Q: The target is the protein archease from Thermodesulfobacteriota, possibly just one domain of it: MKRYEFIKHTADIGIKVYGKDKKSLFLNAAYAFFALITDLKTVTPKKEIKLEVKGQDLEDLFFNWLDELLFLFDTKGFVGCEITIEKLEQKKILAKIKGENFNPQKHPLNACIKAVTYHNFKVNHIDDRFQAQVIFDI

The starting binder is an antibody Fv, with heavy (HC) and light (LC) chains each numbered sequentially: VH: QVQLVQSGAEVKKPGASVKVSCKASGYTKTQQFIQWVRQAPGQGLEWMGEIAMERPRPEYTENFKDRVTMTRDTSTSTVYMELSSLRSEDTAVYYCAREEFTRNFQIIIDVWGQGTLVTVSS VL: DIQMTQSPSSLSASVGDRVTITCGASENDFFYINWYQQKPGKAPKLLIYGANIRADGVPSRFSGSGSGTDFTLTISSLQPEDFATYYCQNFEIYPYTFGQGTKVEIK

A model of the two together, with the target as the first chain:
Amino acid sequence: MKRYEFIKHTADIGIKVYGKDKKSLFLNAAYAFFALITDLKTVTPKKEIKLEVKGQDLEDLFFNWLDELLFLFDTKGFVGCEITIEKLEQKKILAKIKGENFNPQKHPLNACIKAVTYHNFKVNHIDDRFQAQVIFDI
Amino acid sequence: QVQLVQSGAEVKKPGASVKVSCKASGYTKTQQFIQWVRQAPGQGLEWMGEIAMERPRPEYTENFKDRVTMTRDTSTSTVYMELSSLRSEDTAVYYCAREEFTRNFQIIIDVWGQGTLVTVSS
Amino acid sequence: DIQMTQSPSSLSASVGDRVTITCGASENDFFYINWYQQKPGKAPKLLIYGANIRADGVPSRFSGSGSGTDFTLTISSLQPEDFATYYCQNFEIYPYTFGQGTKVEIK
């Protein structure tokens, strides 16, 4: 099963994400997010960050999950390469992410993301599987 | 122009608590971190922790985690550092400082508060 | 916790001297180190960030170098206003520890 793919059309930059369940959807979304920004093969699991993210429902939680990853990049340059979802509830996700701070001499910068947006934002549960689409502002 | 203005000097007895404020004036992005650093008389700089305006969870140095609480009030652009169970060894100047992640992917500390002297004596 | 060890702890120098201060990290692979100058009774002032980038308004006699675990602050020709205490800081991994400081005194 494909984990994710990039959306790179004309004015749109984003991700499509697939999962057999909710946990794999959030896991694959995190990998897709960091892979959009840089080459994950260049990222060393040098330090660990623990995250707690909350939301009102599945869609809100998924949005807030990506928004938190963007916040870590925007404020610390953090890029992750090993993600573990410890707990996923209806309104909360607990995770650990191993990675390092972005270093322009080591890591290529593949995209500059300004914001996670609600434009064409989708989280669907179809035939026992999950898929999502997110468009970013650049 | 961002400035950090701290609350005034305090004199405390052992066992008390102190709460130091740090108000950002001028334009402030909500994603910036404010660090707390202390310096005992004749000693070096000691990093205590940091907090961002947009996120309620601070990061503390292990040595302080059981005694320090950092909070923020987004409506006044103010962060607070509270240190409890004070000892004479906590006598120091306490600084707040702004951390910024630059578009060149550097982390800098470019703005410091004036410092707050906390004296702990019997 | 990462330890940042500065050397020397103090030094005496004359105006015009070349001064070199080192900072060693207890673990390998550091990229982000800041250097600060502090005069008595004042808050620290940023001199160098990212190991080698001068902050705005810092004179060109100040330079930073190094990578991995070993970093150096150099003052190429010491001036009267440079007598101060200098600190390095780890900005890579929490906690963001400082070195113990290097006091530069007039000879």

Where do they meet?

A: The site covers the target's helical stretch from Asp67 to Lys76, a strand from Lys46 to Glu52, and Asn101 with the loop after it. All structures here, and all judgments of whether binding rises, falls or holds, are computed rather than measured.

Q: What happens with HC Arg55Asp and HC Phe105Tyr?

A: Arg55, in CDR-H2, forms salt bridges with target Asp67 and Glu68 and lies against Phe71. Phe105, in CDR-H3, nestles among target Phe73, Phe102, Pro104 and Leu109. The pair is predicted to destabilize the complex greatly, leaving no reliable pose. Aspartate would face two like charges, and tyrosine would bring a hydroxyl into a greasy patch.

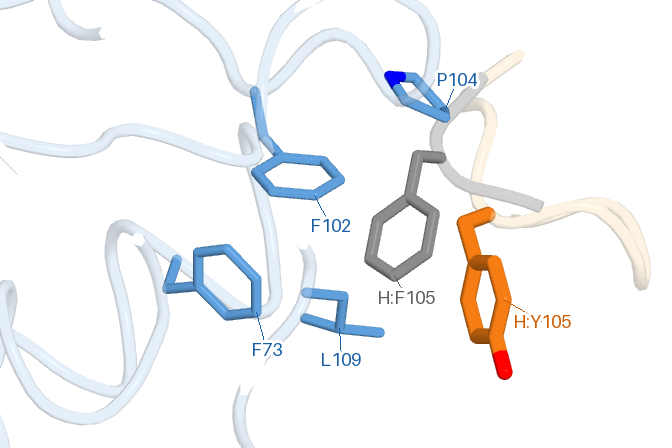
HC Phe105Tyr is overlaid on the earlier pose by target Phe73, Phe102, Pro104 and Leu109, with the old side chain gray, the new orange and the target blue. Only one of the repeated predictions is pictured each time, with dashes for its possible hydrogen bonds; the description keeps to bonds found in a majority of the models.

Q: And HC Phe101Ser with HC Ile107Val?

A: In CDR-H3, Phe101 covers target Asp74 through Gly77, and Ile107 touches Lys76. Strong destabilization is predicted, with the antibody's placement uncertain. Both edits shrink side chains, probably stripping nonpolar cover from around target Lys76.

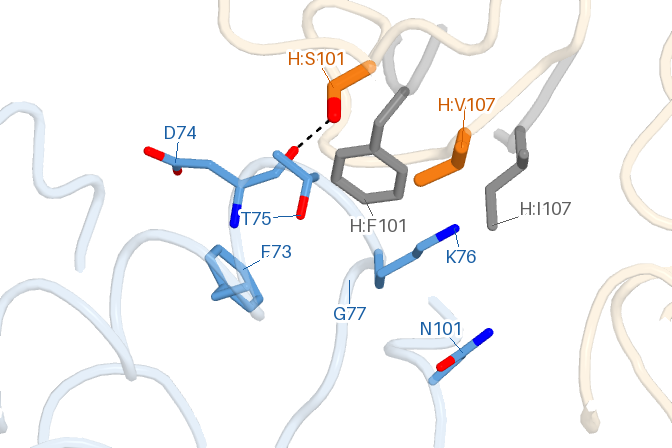
HC Phe101Ser and Ile107Val are shown with target Phe73 through Gly77.

Q: How about HC Phe33Leu with HC Glu54Tyr?

A: Phe33, in CDR-H1, rests on target Phe71, Thr75 and Lys76, while Glu54, in CDR-H2, only grazes Phe71. This design is predicted to destabilize the complex. Leu33 keeps only target Thr75, and Tyr54 finds no lasting partner. Leucine may be too small to span the helix surface.

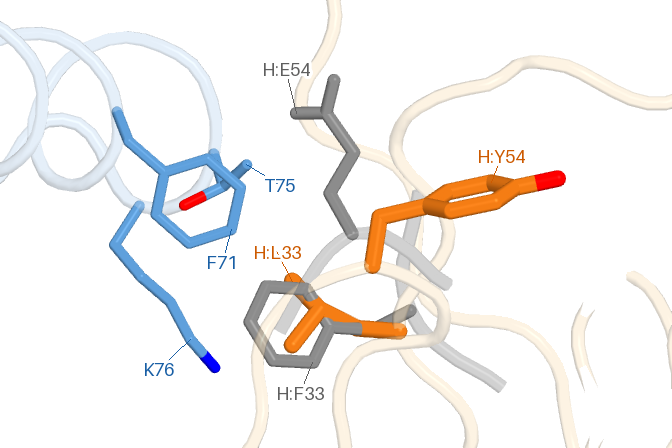
HC Phe33Leu and Glu54Tyr appear beside target Phe71, Thr75 and Lys76.

Q: What about HC Arg55Tyr with HC Phe105Ile?

A: These replace the arginine at the target's acidic pair and the ring near target Phe73. The complex is predicted to be much less stable, and no dependable pose emerges. Lost salt bridges, lost aromatic packing or both could be responsible.

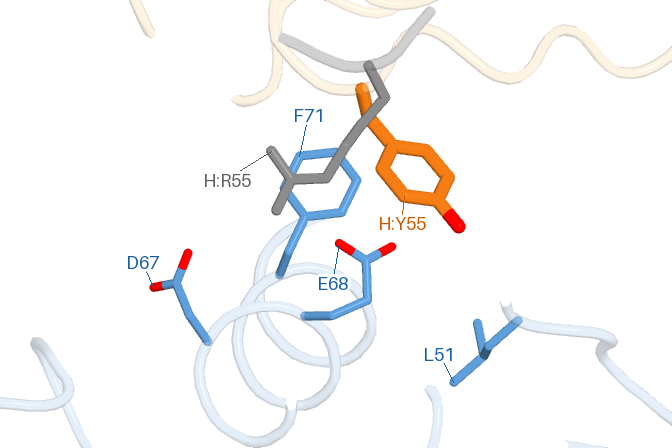
HC Arg55Tyr is overlaid on the earlier pose near target Asp67, Glu68 and Phe71.

Q: Suppose HC Arg55Pro accompanies HC Phe105Tyr?

A: The same salt bridges and hydrophobic contacts are involved. Marked destabilization is predicted, again without a trustworthy pose. Proline has no charge and constrains the backbone, so the tyrosine's own effect remains unknown.

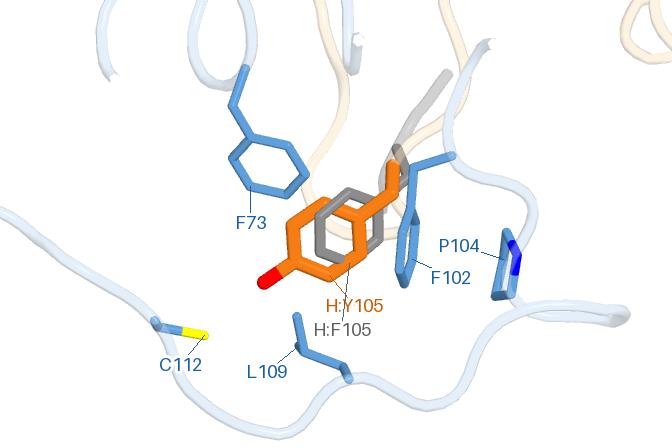
HC Phe105Tyr is drawn with target Phe73, Phe102, Pro104 and Leu109.

Q: What do HC Arg57Tyr and HC Phe101Leu do?

A: Arg57, in CDR-H2, pairs with target Glu52, and Phe101 lies over target Asp74 through Gly77. These edits are predicted to stabilize the complex, and both carry forward in the best design so far. Tyr57 only brushes target Glu52, while Leu101 keeps Asp74, Thr75 and Lys76. HC Gln32 takes over from HC Gln31 against target Phe71 and also meets Thr75. Leucine may let the loops settle differently, but the contacts do not clearly explain the gain.

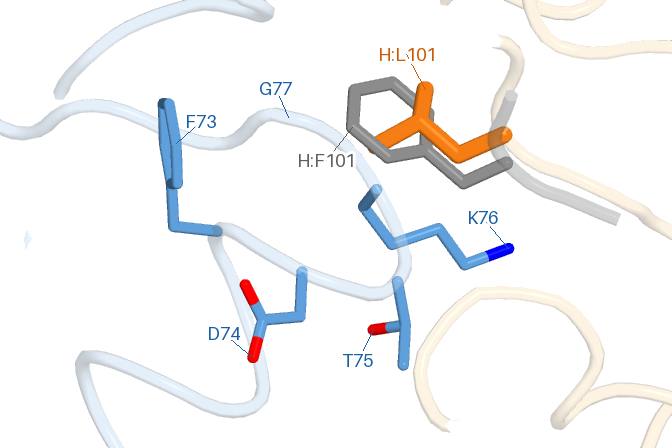
HC Phe101Leu is shown against target Phe73 through Gly77.

Q: From there, what of HC Phe105Trp with LC Tyr94Gln?

A: Phe105 fills the target's hydrophobic patch, and Tyr94, in CDR-L3, now only skims target Lys76. The prediction is a large destabilization. Trp105 gains target Gly77 but loses Leu109, and Gln94 makes no steady contact. LC Asp29 also loses its backbone hydrogen bond to target Lys46. The bulkier ring may shift the fit.

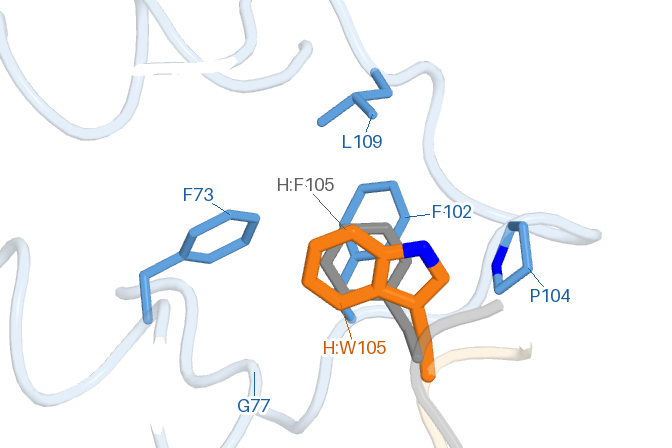
HC Phe105Trp appears with target Phe73, Gly77, Phe102, Pro104 and Leu109.

Q: And HC Arg55Asn with HC Leu101Phe?

A: Arg55 bridges to target Asp67 and Glu68, and Leu101 contacts target Asp74 through Lys76. Together the edits are predicted to destabilize the complex severely, with no clear pose. The starting design accommodates Phe101, so suspicion falls mainly on losing the arginine.

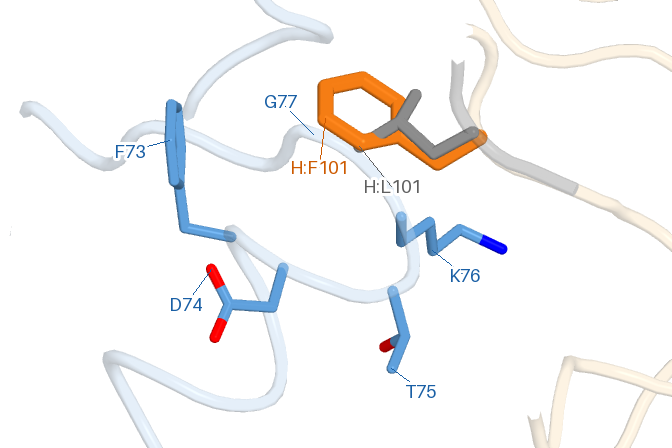
HC Leu101Phe is drawn beside target Phe73 through Gly77.

Q: How does HC Leu101Met with LC Ile93Gly fare?

A: Leu101 sits at the end of the target helix, and Ile93, in CDR-L3, hardly reaches target Lys46. Predicted stability drops sharply. Met101 keeps leucine's contacts and adds target Gly77, but HC Gln32 leaves the helix and LC Phe31 leaves target Asn103. Glycine may loosen CDR-L3, though neither edit is tested alone.

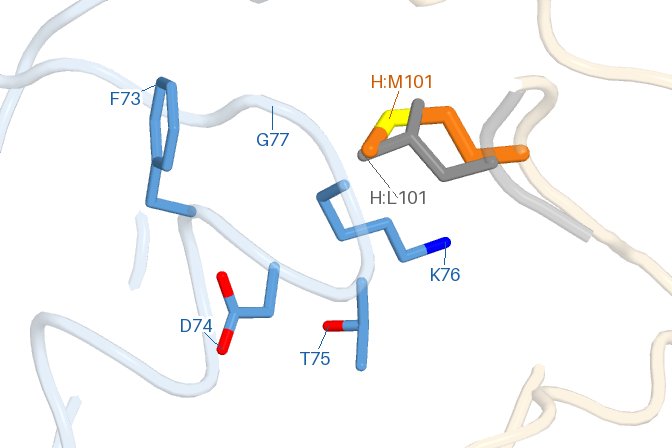
HC Leu101Met is shown with target Phe73 through Gly77.

Q: What about HC Glu99Leu with LC Asp29Ile?

A: Glu99, in CDR-H3, forms a salt bridge with target Lys76. Asp29, in CDR-L1, has the backbone hydrogen bond to target Lys46. The design is predicted to destabilize the complex heavily, and its pose is unresolved. Both edits remove negative charge near lysines, which probably matters more at HC 99, where the side chain makes the bond.

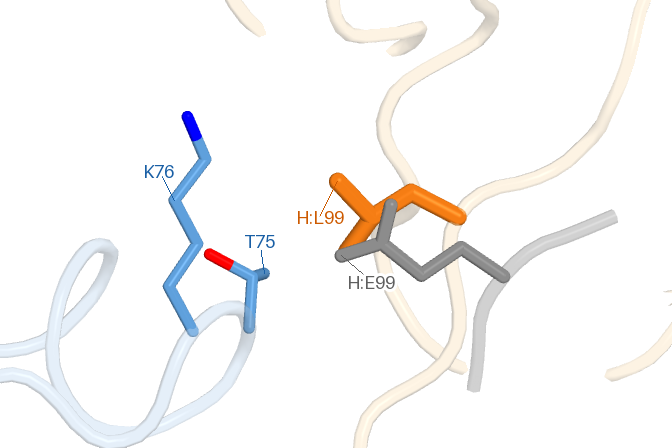
HC Glu99Leu appears beside target Thr75 and Lys76.

Q: And HC Phe105Met with LC Glu92Tyr?

A: Phe105 contacts the patch around target Phe73 and Phe102, while Glu92, in CDR-L3, pairs with target Lys46. A far less stable complex is predicted, with no convincing pose. Methionine lacks a flat ring and tyrosine cannot form the salt bridge, so both sites may suffer.

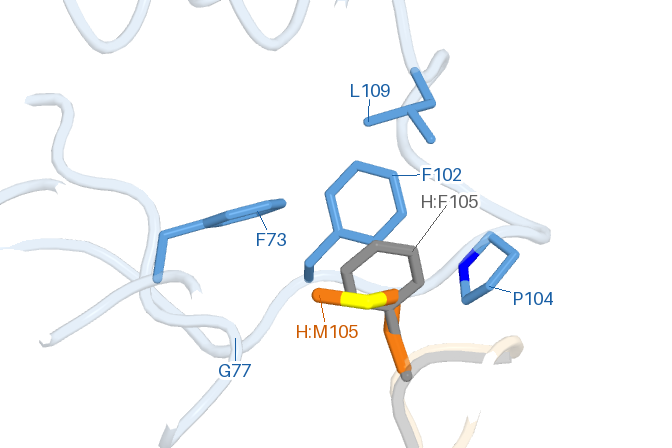
HC Phe105Met is drawn among target Phe73, Phe102, Pro104 and Leu109.

Q: What if the edits are HC Glu99His and LC Asp29Arg?

A: The original acids contact target Lys76 and Lys46, respectively. Substantial destabilization is predicted, and the pose is uncertain. Mostly neutral histidine is a poor substitute for glutamate, and arginine may repel the target's lysines.

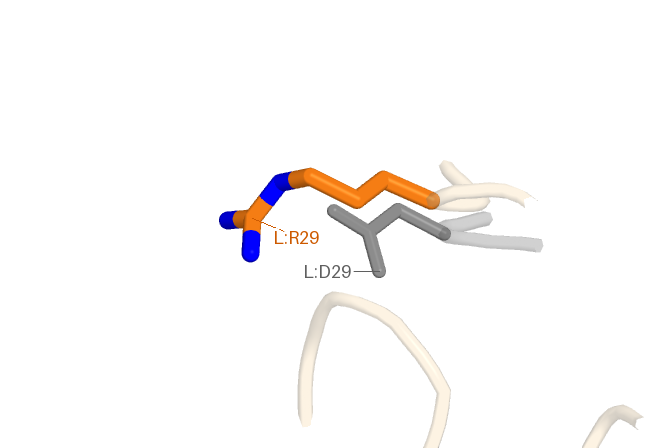
LC Asp29Arg is shown, with no target residue close enough to draw.

Q: How about HC Leu101Gly with LC Tyr94His?

A: Leu101 covers target Asp74 through Lys76, which Tyr94 just reaches at the lysine. This pair is predicted to destabilize the complex considerably. Gly101 scarcely touches target Asp74 and Thr75, His94 has no stable contact, and HC Gln32 loses its packing. Removing leucine's side chain probably leaves a gap.

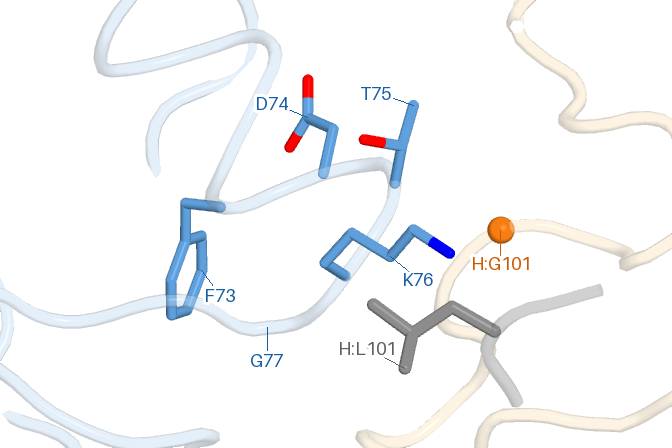
HC Leu101Gly appears with target Phe73 through Gly77.

Q: And HC Arg55Tyr with LC Tyr32Lys?

A: Arg55 engages the target's acidic pair. Tyr32, in CDR-L1, leans on target Asn101 and hydrogen-bonds to the backbone of Phe102. The predicted destabilization is large, with no credible pose. The design gives up the arginine's charge and adds a lysine near a lysine-rich surface, and either could hurt.

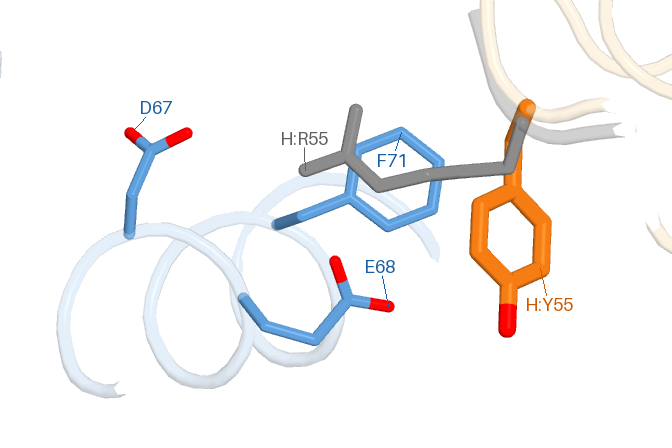
HC Arg55Tyr is overlaid on the earlier pose beside target Asp67, Glu68 and Phe71.

Q: What happens with HC Phe33Trp and HC Glu54Ser?

A: Phe33 lies across target Phe71, Thr75 and Lys76, and Glu54 grazes Phe71. The edits are predicted to stabilize the complex, and both join the best design so far. Trp33 packs against target Phe71 and Lys76 and hydrogen-bonds to Thr75, while Ser54 stays peripheral. HC Gln32 loses its packing, but LC Phe91 gains a backbone hydrogen bond to target Asn101, and LC Tyr94 and Tyr96 engage target Lys47. Tryptophan's broad ring and NH plausibly suit this partly polar surface, though serine may contribute.

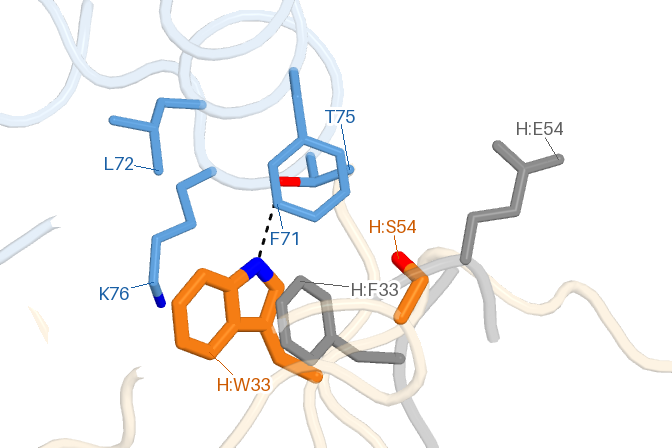
HC Phe33Trp and Glu54Ser are shown with target Phe71, Leu72, Thr75 and Lys76.

Q: What of LC Glu92Asp with LC Tyr94Phe?

A: Glu92 pairs with target Lys46, and Tyr94 now rests on target Lys47. These edits are predicted to destabilize the complex. Asp92 trades the salt bridge for hydrogen bonds to target Lys47 and Asn101, Phe94 has no persistent contact, and LC Phe91 loses its new bond. Aspartate may be too short for target Lys46.

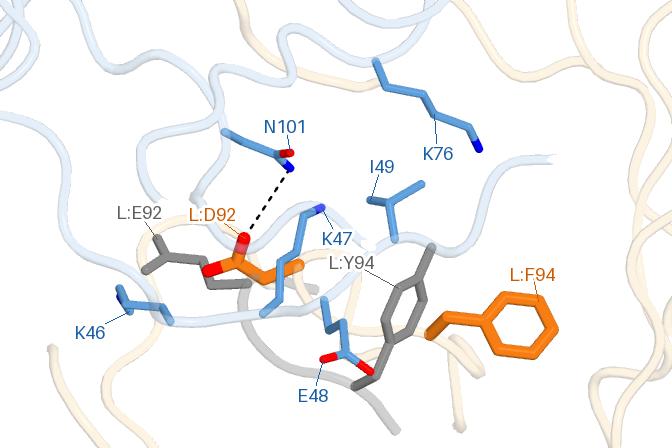
LC Glu92Asp and Tyr94Phe appear with target Lys46, Lys47, Lys76 and Asn101.

Q: Which design is best overall?

A: The one carrying HC Phe33Trp, Glu54Ser, Arg57Tyr and Phe101Leu is predicted to form a far more stable complex than the start, with a confidently modelled interface: VH: QVQLVQSGAEVKKPGASVKVSCKASGYTKTQQWIQWVRQAPGQGLEWMGEIAMSRPYPEYTENFKDRVTMTRDTSTSTVYMELSSLRSEDTAVYYCAREELTRNFQIIIDVWGQGTLVTVSS VL: DIQMTQSPSSLSASVGDRVTITCGASENDFFYINWYQQKPGKAPKLLIYGANIRADGVPSRFSGSGSGTDFTLTISSLQPEDFATYYCQNFEIYPYTFGQGTKVEIK

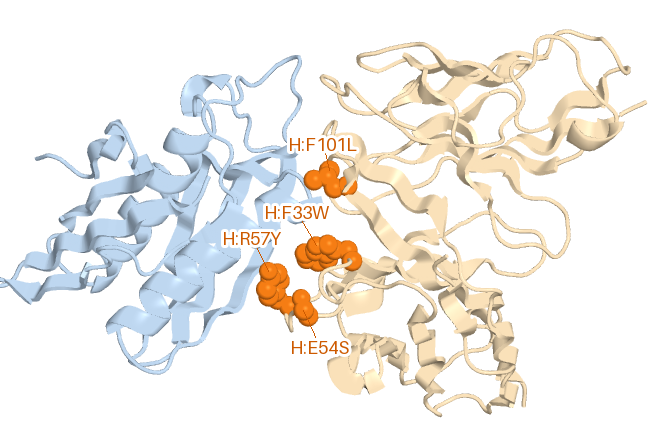
The final complex shows the target in pale blue, the binder in pale orange and the changed side chains as orange spheres.

Q: What does this target want from a binder?

A: The predictions favor complementary charges: HC Glu50 and Glu99 at target Lys76, HC Arg55 at target Glu68, and LC Glu92 at target Lys46. They also favor a broad hydrogen-bonding ring at HC 33, leucine at HC 101, and phenylalanine at HC 105 against target Phe73, Phe102 and Pro104. Tyrosines complete the final interface, with HC Tyr57 at target Leu51 and Glu68, LC Tyr32 at target Asn103, and LC Tyr94 and Tyr96 at target Lys47.

They disfavor removing or reversing those charges at HC 55, HC 99 or LC 92, shrinking HC 33, putting serine or glycine at HC 101, and replacing HC Phe105 or LC Tyr94. Since every edit comes in a pair, these preferences for single positions remain inferences.